Q: The target is a bacterial serine acetyltransferase, possibly one domain of it: MVIHARTEIGDNCLVGQGVTIGGKANLHKAPKIGNFVYMAAGSRIIGDITIGNNVVIGVNAVVNKSVPDNCVVAGIPAKIIKRDIDIMDYMDV

The starting binder is a nanobody, numbered sequentially along its chain: EVQLVESGGGLVKPGGSLRLSCAASGFTLSNKNVAWFRQAPGKEREFVSAIFGADRTYHADSVKGRFTISRDNAKNSLYLQMNSLRAEDTAVYYCAAATRSTMRVTVGAFDVWGQGTLVTVSS

Computed backbone of the complex, before any changes:
Amino acid sequence: MVIHARTEIGDNCLVGQGVTIGGKANLHKAPKIGNFVYMAAGSRIIGDITIGNNVVIGVNAVVNKSVPDNCVVAGIPAKIIKRDIDIMDYMDV
Amino acid sequence: EVQLVESGGGLVKPGGSLRLSCAASGFTLSNKNVAWFRQAPGKEREFVSAIFGADRTYHADSVKGRFTISRDNAKNSLYLQMNSLRAEDTAVYYCAAATRSTMRVTVGAFDVWGQGTLVTVSS
Repeated sequence: MVIHARTEIGDNCLVGQGVTIGGKANLHKAPKIGNFVYMAAGSRIIGDITIGNNVVIGVNAVVNKSVPDNCVVAGIPAKIIKRDIDIMDYMDV
Repeated sequence: EVQLVESGGGLVKPGGSLRLSCAASGFTLSNKNVAWFRQAPGKEREFVSAIFGADRTYHADSVKGRFTISRDNAKNSLYLQMNSLRAEDTAVYYCAAATRSTMRVTVGAFDVWGQGTLVTVSS
């Protein structure tokens, strides 16, 4: 689900139910989301941040800092809980 | 104008190999989700192998380790190398491409289809 007109979402992403993607009040600032990002149900991606490629965002996670490639983040606020992942192990295709 | 055309099907003995080809015209396969599906007599069309985006491959469990999917962007073509063939691999094989980038292997995720090529694995 895309909330802000300036949000960029790459290819092969999954946007779960109830996901929120929001920028700051500034119209020029919104999240940039890479390719192969699994945004699980209820997660929130907020602010002028970049989400890398090959990333899992856990159920109900709140992501307010940029996330590097190839990892799982979870929690409130989201923290990296696993690195060097292959997204193909997580997405239900 | 948009077209996928499969070739390379035929009769092969169990344990044998075949290489299927799929030529695209009217659009480019580069960076698109592309896949092979198959349909055996009396069965529904089922997923075989896919490339998501540039280089992320995925295979059905029944063919994993035996089949290899590849794409040649210069020739705008998709390939399926099938090794260690079994009787249960007998089917019409279809090439498919998605114009929308979603990581799903259901038939509905793909909107450009070839006509199919018959592979028969028999003694």

A: All structures and outcomes here are computed predictions, not laboratory measurements.

Q: Round 1 makes the binder swaps N33D+F52L+Y58V. N33 in CDR1 hydrogen-bonds to target N12. In CDR2, F52 and Y58 rest against target M88 and V93, and F52 also meets target F36. What happens?

A: The variant is predicted to bind worse, and no reliable pose emerges. Shrinking the aromatic side chains may cost hydrophobic contact, but the new charge could also matter.

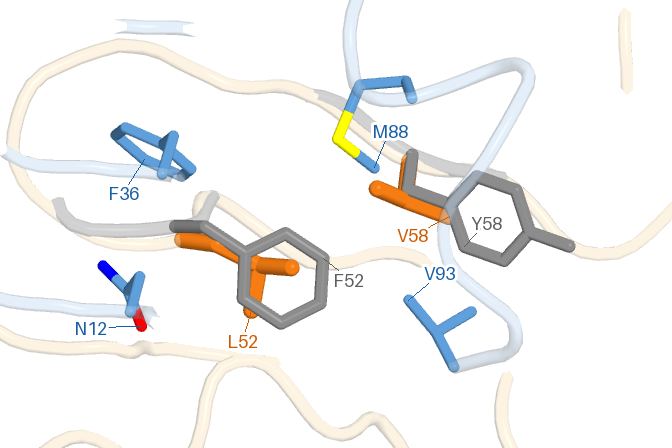
F52L+Y58V laid onto the earlier pose near target N12, F36, M88 and V93, with old side chains gray, new ones orange and target residues blue. Each close-up shows one of several predicted models, with close polar atoms joined by dashes; the discussion ignores those that don't recur across predictions.

Q: Round 2 is T57P+S101A+T102S. T57 in CDR2 grazes target M88. In CDR3, S101 hydrogen-bonds to target D11 and the N12 backbone, while T102 brushes target N12.

A: This is a poorer predicted binder, with uncertain placement. Alanine removes a hydroxyl and proline may distort CDR2, though neither effect is isolated.

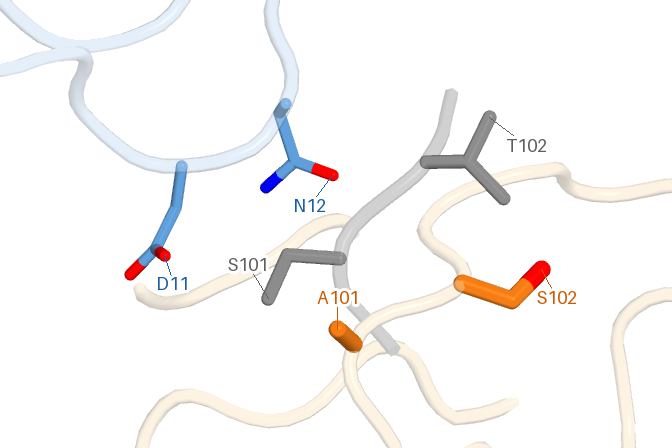
S101A+T102S overlaid on the earlier pose beside target D11 and N12.

Q: Round 3 changes the same residues, near target M88, D11 and N12, with T57F+S101D+T102Y. How does that compare?

A: The combination is computed to be unfavorable and has no dependable pose. Aspartate might repel target D11, or the added rings might not fit.

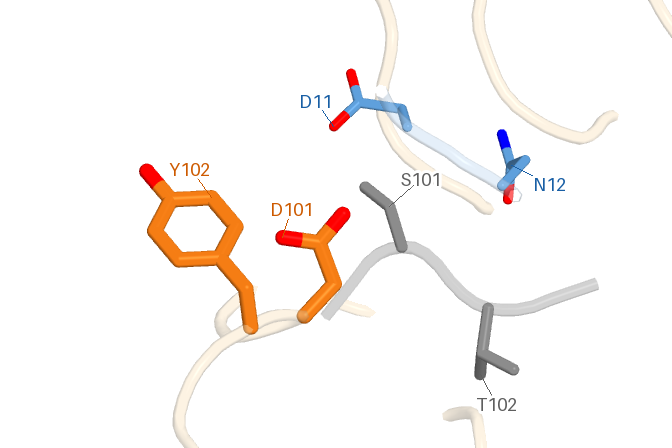
S101D+T102Y superimposed on the earlier pose near target D11 and N12.

Q: Round 4 is N33G alone, at the CDR1 residue that hydrogen-bonds to target N12.

A: It is expected to reduce affinity, and the binding geometry is unresolved. Glycine cannot supply that side-chain bond and may also loosen the loop.

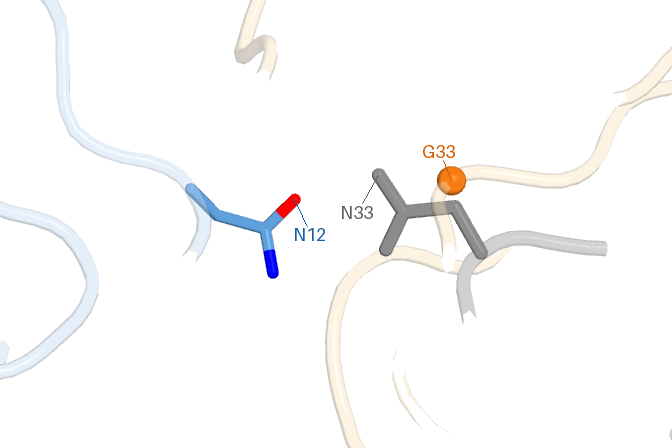
N33G beside target N12.

Q: Round 5 is R56Y+T102G+M103F. R56 in CDR2 lies against target F36 and forms a salt bridge with target D86. T102 skims target N12, and M103 in CDR3 nestles among target N12, F36, M88, M91 and V93.

A: The variant is inferior by the score, so the start remains the running best. Without a trustworthy pose, the lost charge, a floppier loop and the ring at 103 are all possible causes.

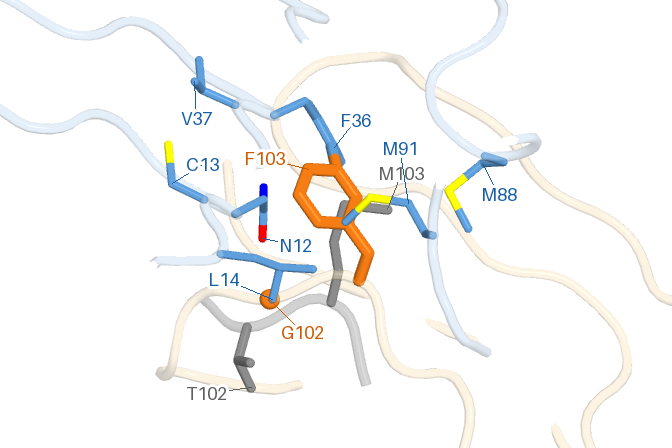
M103F+T102G among target N12, C13, L14, F36, M88 and M91.

Q: Round 6 is M103L by itself, replacing the methionine in that largely hydrophobic patch.

A: It is predicted to bind better and becomes the running best. L103 retains target N12, F36, M88 and M91, gives up V93, and adds C13 and I87. Compact, branched leucine probably fits here more snugly than flexible methionine. Its neighbors adjust too: binder F52 trades target V93 for N12, and binder Y58 leaves target M88 for M91, hydrogen-bonding to its backbone. Binder S101 loses its hydrogen bond to target D11.

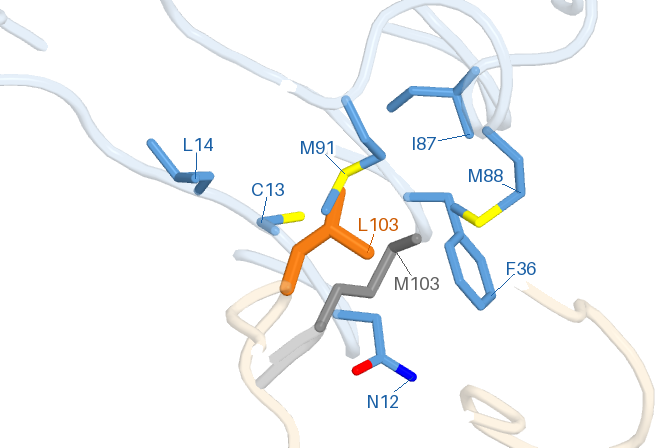
M103L among target N12, C13, F36, I87, M88 and M91.

Q: Round 7 is F52Y+T57L+L103H. Binder F52 and L103 both contact target N12, F36, M88 and M91, while T57 just reaches target M88.

A: This is a far poorer predicted binder, with no clear placement. Putting polar groups into a greasy patch is a plausible cause, but no single swap can be blamed.

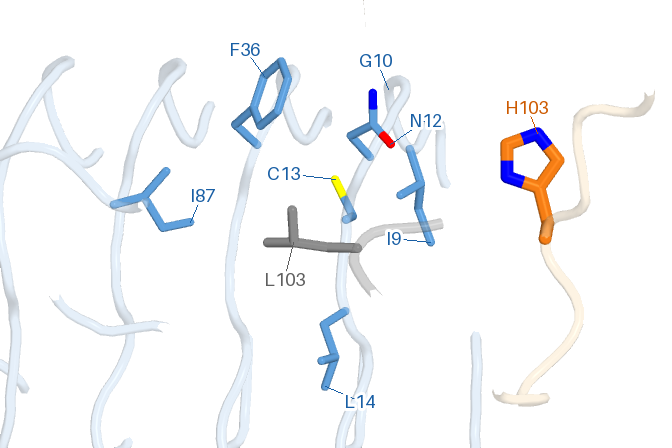
L103H laid onto the earlier pose near target N12, C13, L14, F36 and I87.

Q: What about T106S in round 8? This CDR3 threonine has no consistent target contact.

A: Predicted binding is about the same, and the swap is not kept. Serine makes no lasting contact either, so the methyl group seems to matter little.

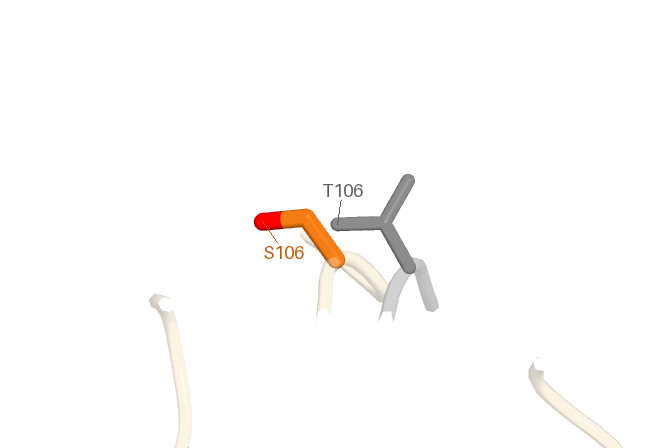
T106S, with no target residue close enough to draw.

Q: Round 9 is G53M+R56I+T102L. G53 in CDR2 grazes target N12, and T102 brushes target N12 and C13. R56 now leans on target F36, N54 and M88, hydrogen-bonding to N54.

A: The set is computed to be highly unfavorable, leaving the pose uncertain. Isoleucine cannot make arginine's hydrogen bond, and the extra bulk at 53 and 102 may crowd target N12.

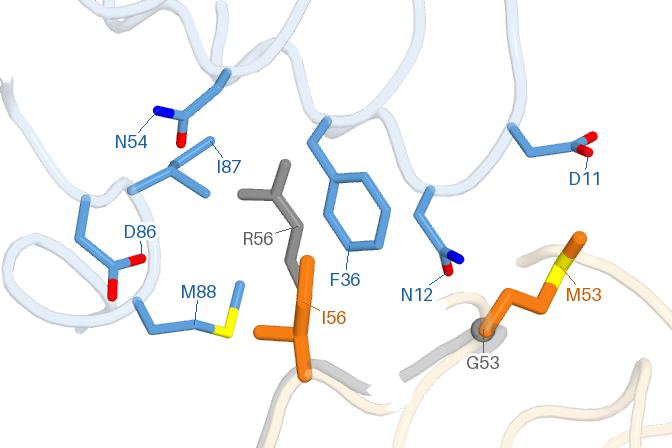
R56I+G53M overlaid on the earlier pose near target N12, F36, N54, D86 and M88.

Q: Round 10 is S101N. The serine sits against target D11 and shares a backbone hydrogen bond with target N12.

A: The swap is expected to enhance affinity and joins M103L in the running best. N101 keeps the backbone bond but no longer packs against target D11, and binder L103 loses target M88. These contacts do not explain the gain.

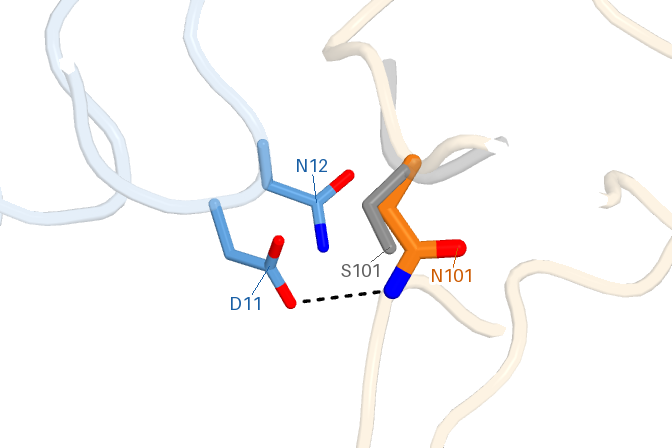
S101N beside target D11 and N12.

Q: Round 11 is R104W. This CDR3 arginine touches target L14 and hydrogen-bonds to the backbone of target V15.

A: The variant is predicted to bind far worse. Tryptophan still meets target L14, but the hydrogen bond disappears and binder L103 loses target I87. The rigid ring probably cannot match arginine's reach and may displace its neighbor.

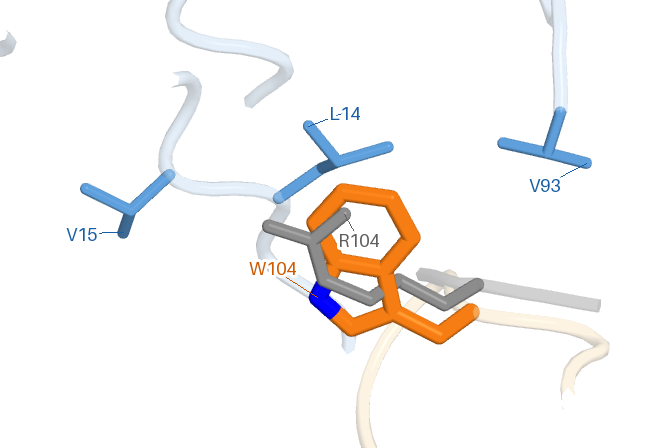
R104W near target L14, V15 and V93.

Q: Round 12 is R56V+L103Y+V105F. R56 contacts target F36, M88 and N54, and V105 in CDR3 touches target V93. L103 sits among target N12, C13, L14, F36, I87 and M91, bonding backbone to backbone with C13.

A: It is far inferior by the score, and cannot be placed reliably. Larger rings in CDR3 and the loss of arginine could each contribute.

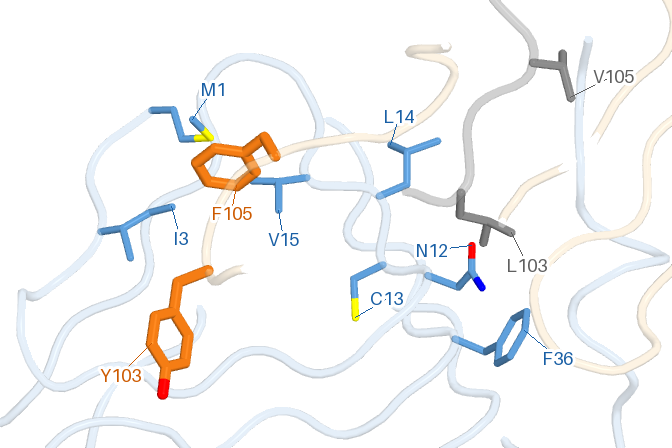
L103Y+V105F superimposed on the earlier pose near target N12, C13, L14, V15 and F36.

Q: Round 13 is T57V, where the threonine only skims target M88. Does it matter?

A: Predicted affinity is essentially unchanged, so T57 stays. Similarly sized valine makes the same glancing contact, suggesting that the hydroxyl contributes little.

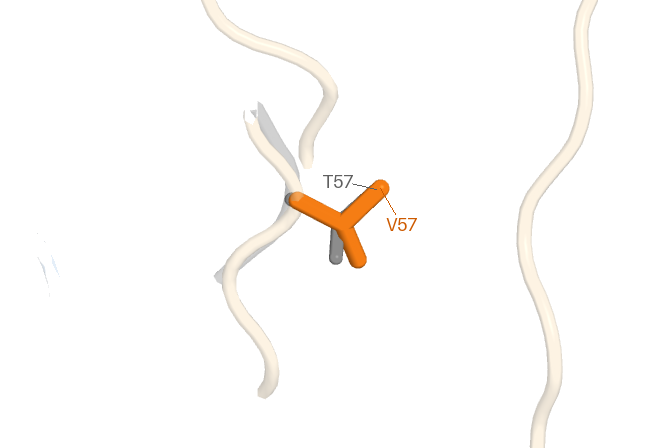
T57V, with no target residue near enough to show.

Q: Round 14 takes L103Y alone, replacing the leucine that reaches target C13, F36 and I87.

A: It is expected to reduce affinity greatly. Tyrosine loses those contacts and lies against target N12, L14, M91, D92 and V93, with a backbone hydrogen bond to N12. Binder N101 gains target D11 but loses its backbone bond to target N12, while binder Y58 and R104 lose target M91 and L14, respectively. The ring appears too large for leucine's niche.

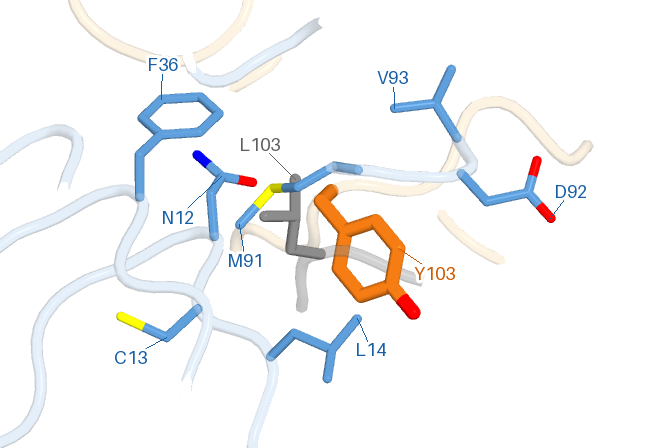
L103Y among target N12, C13, L14, F36, M91, D92 and V93.

Q: Round 15 is Y58K+R100T+V105A. Y58 rests on target M91 and V93, V105 also meets target V93, and R100 in CDR3 has no persistent contact.

A: This is a better predicted binder, and all three swaps enter the running best. K58 touches target V93 and hydrogen-bonds to the backbone of target M88. T100 makes no regular contact, A105 only grazes target M91 and V93, and binder N101 gains packing against target D11 and N12. Lysine may suit this spot by combining a hydrocarbon stem with a donor tip, but no swap can be credited individually.

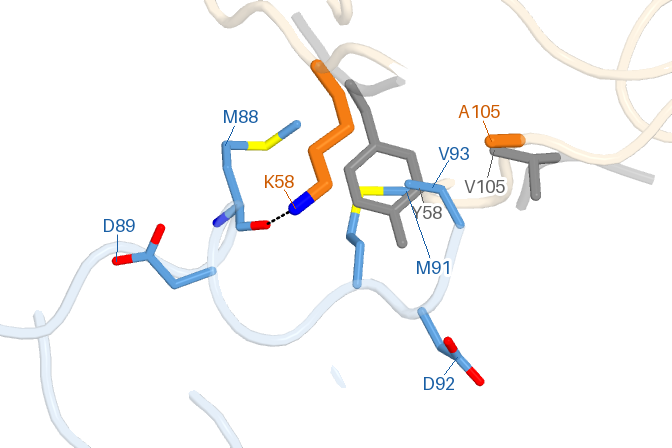
Y58K+V105A near target M88, D89, M91, D92 and V93.

Q: Round 16 is R56L. The arginine lies against target F36 and M88 and hydrogen-bonds to target N54.

A: The swap is computed to be strongly unfavorable. Leucine preserves the contacts with target F36 and M88 but loses the hydrogen bond, suggesting that arginine's charged, hydrogen-bonding tip matters.

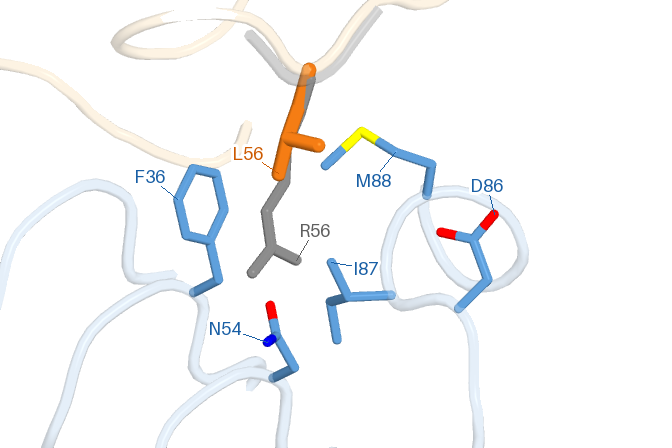
R56L near target F36, N54, D86, I87 and M88.

Q: Which design is best overall?

A: The one carrying Y58K+R100T+S101N+M103L+V105A. It is predicted to bind far better than the start, with a confidently modelled interface: EVQLVESGGGLVKPGGSLRLSCAASGFTLSNKNVAWFRQAPGKEREFVSAIFGADRTKHADSVKGRFTISRDNAKNSLYLQMNSLRAEDTAVYYCAAATTNTLRATVGAFDVWGQGTLVTVSS

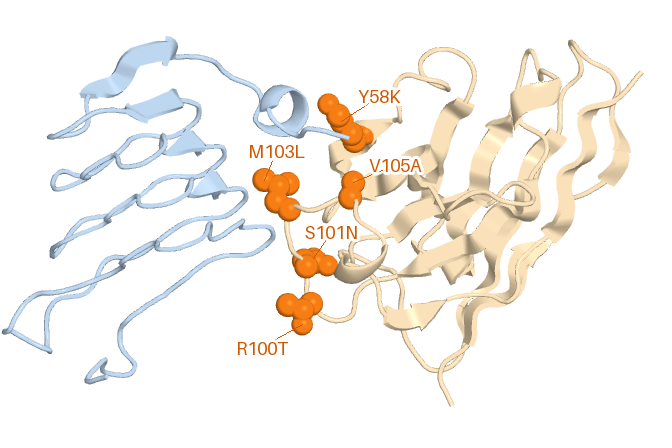
The final complex, with the target pale blue, the binder pale orange and side chains that differ from the start as orange spheres.

Q: What does this target want from a binder?

A: The predictions favor close hydrophobic packing around target F36, I87, M88 and M91, supplied by leucine at binder position 103 alongside phenylalanine at 52. They also favor hydrogen bonds around that patch: binder N33 to target N12, binder R56 to target N54, and the backbones of binder N101 and L103 to target N12 and C13. Arginine is preferred to tryptophan at 104, beside target L14. Lysine at 58 and alanine at 105 are supported only as part of a combination, while 57 and 106 tolerate conservative swaps.

The predictions argue against tyrosine at 103, glycine at 33 and a purely hydrophobic replacement for R56. Other rings at 103 and changes to F52 also look risky, though that evidence comes only from combined swaps.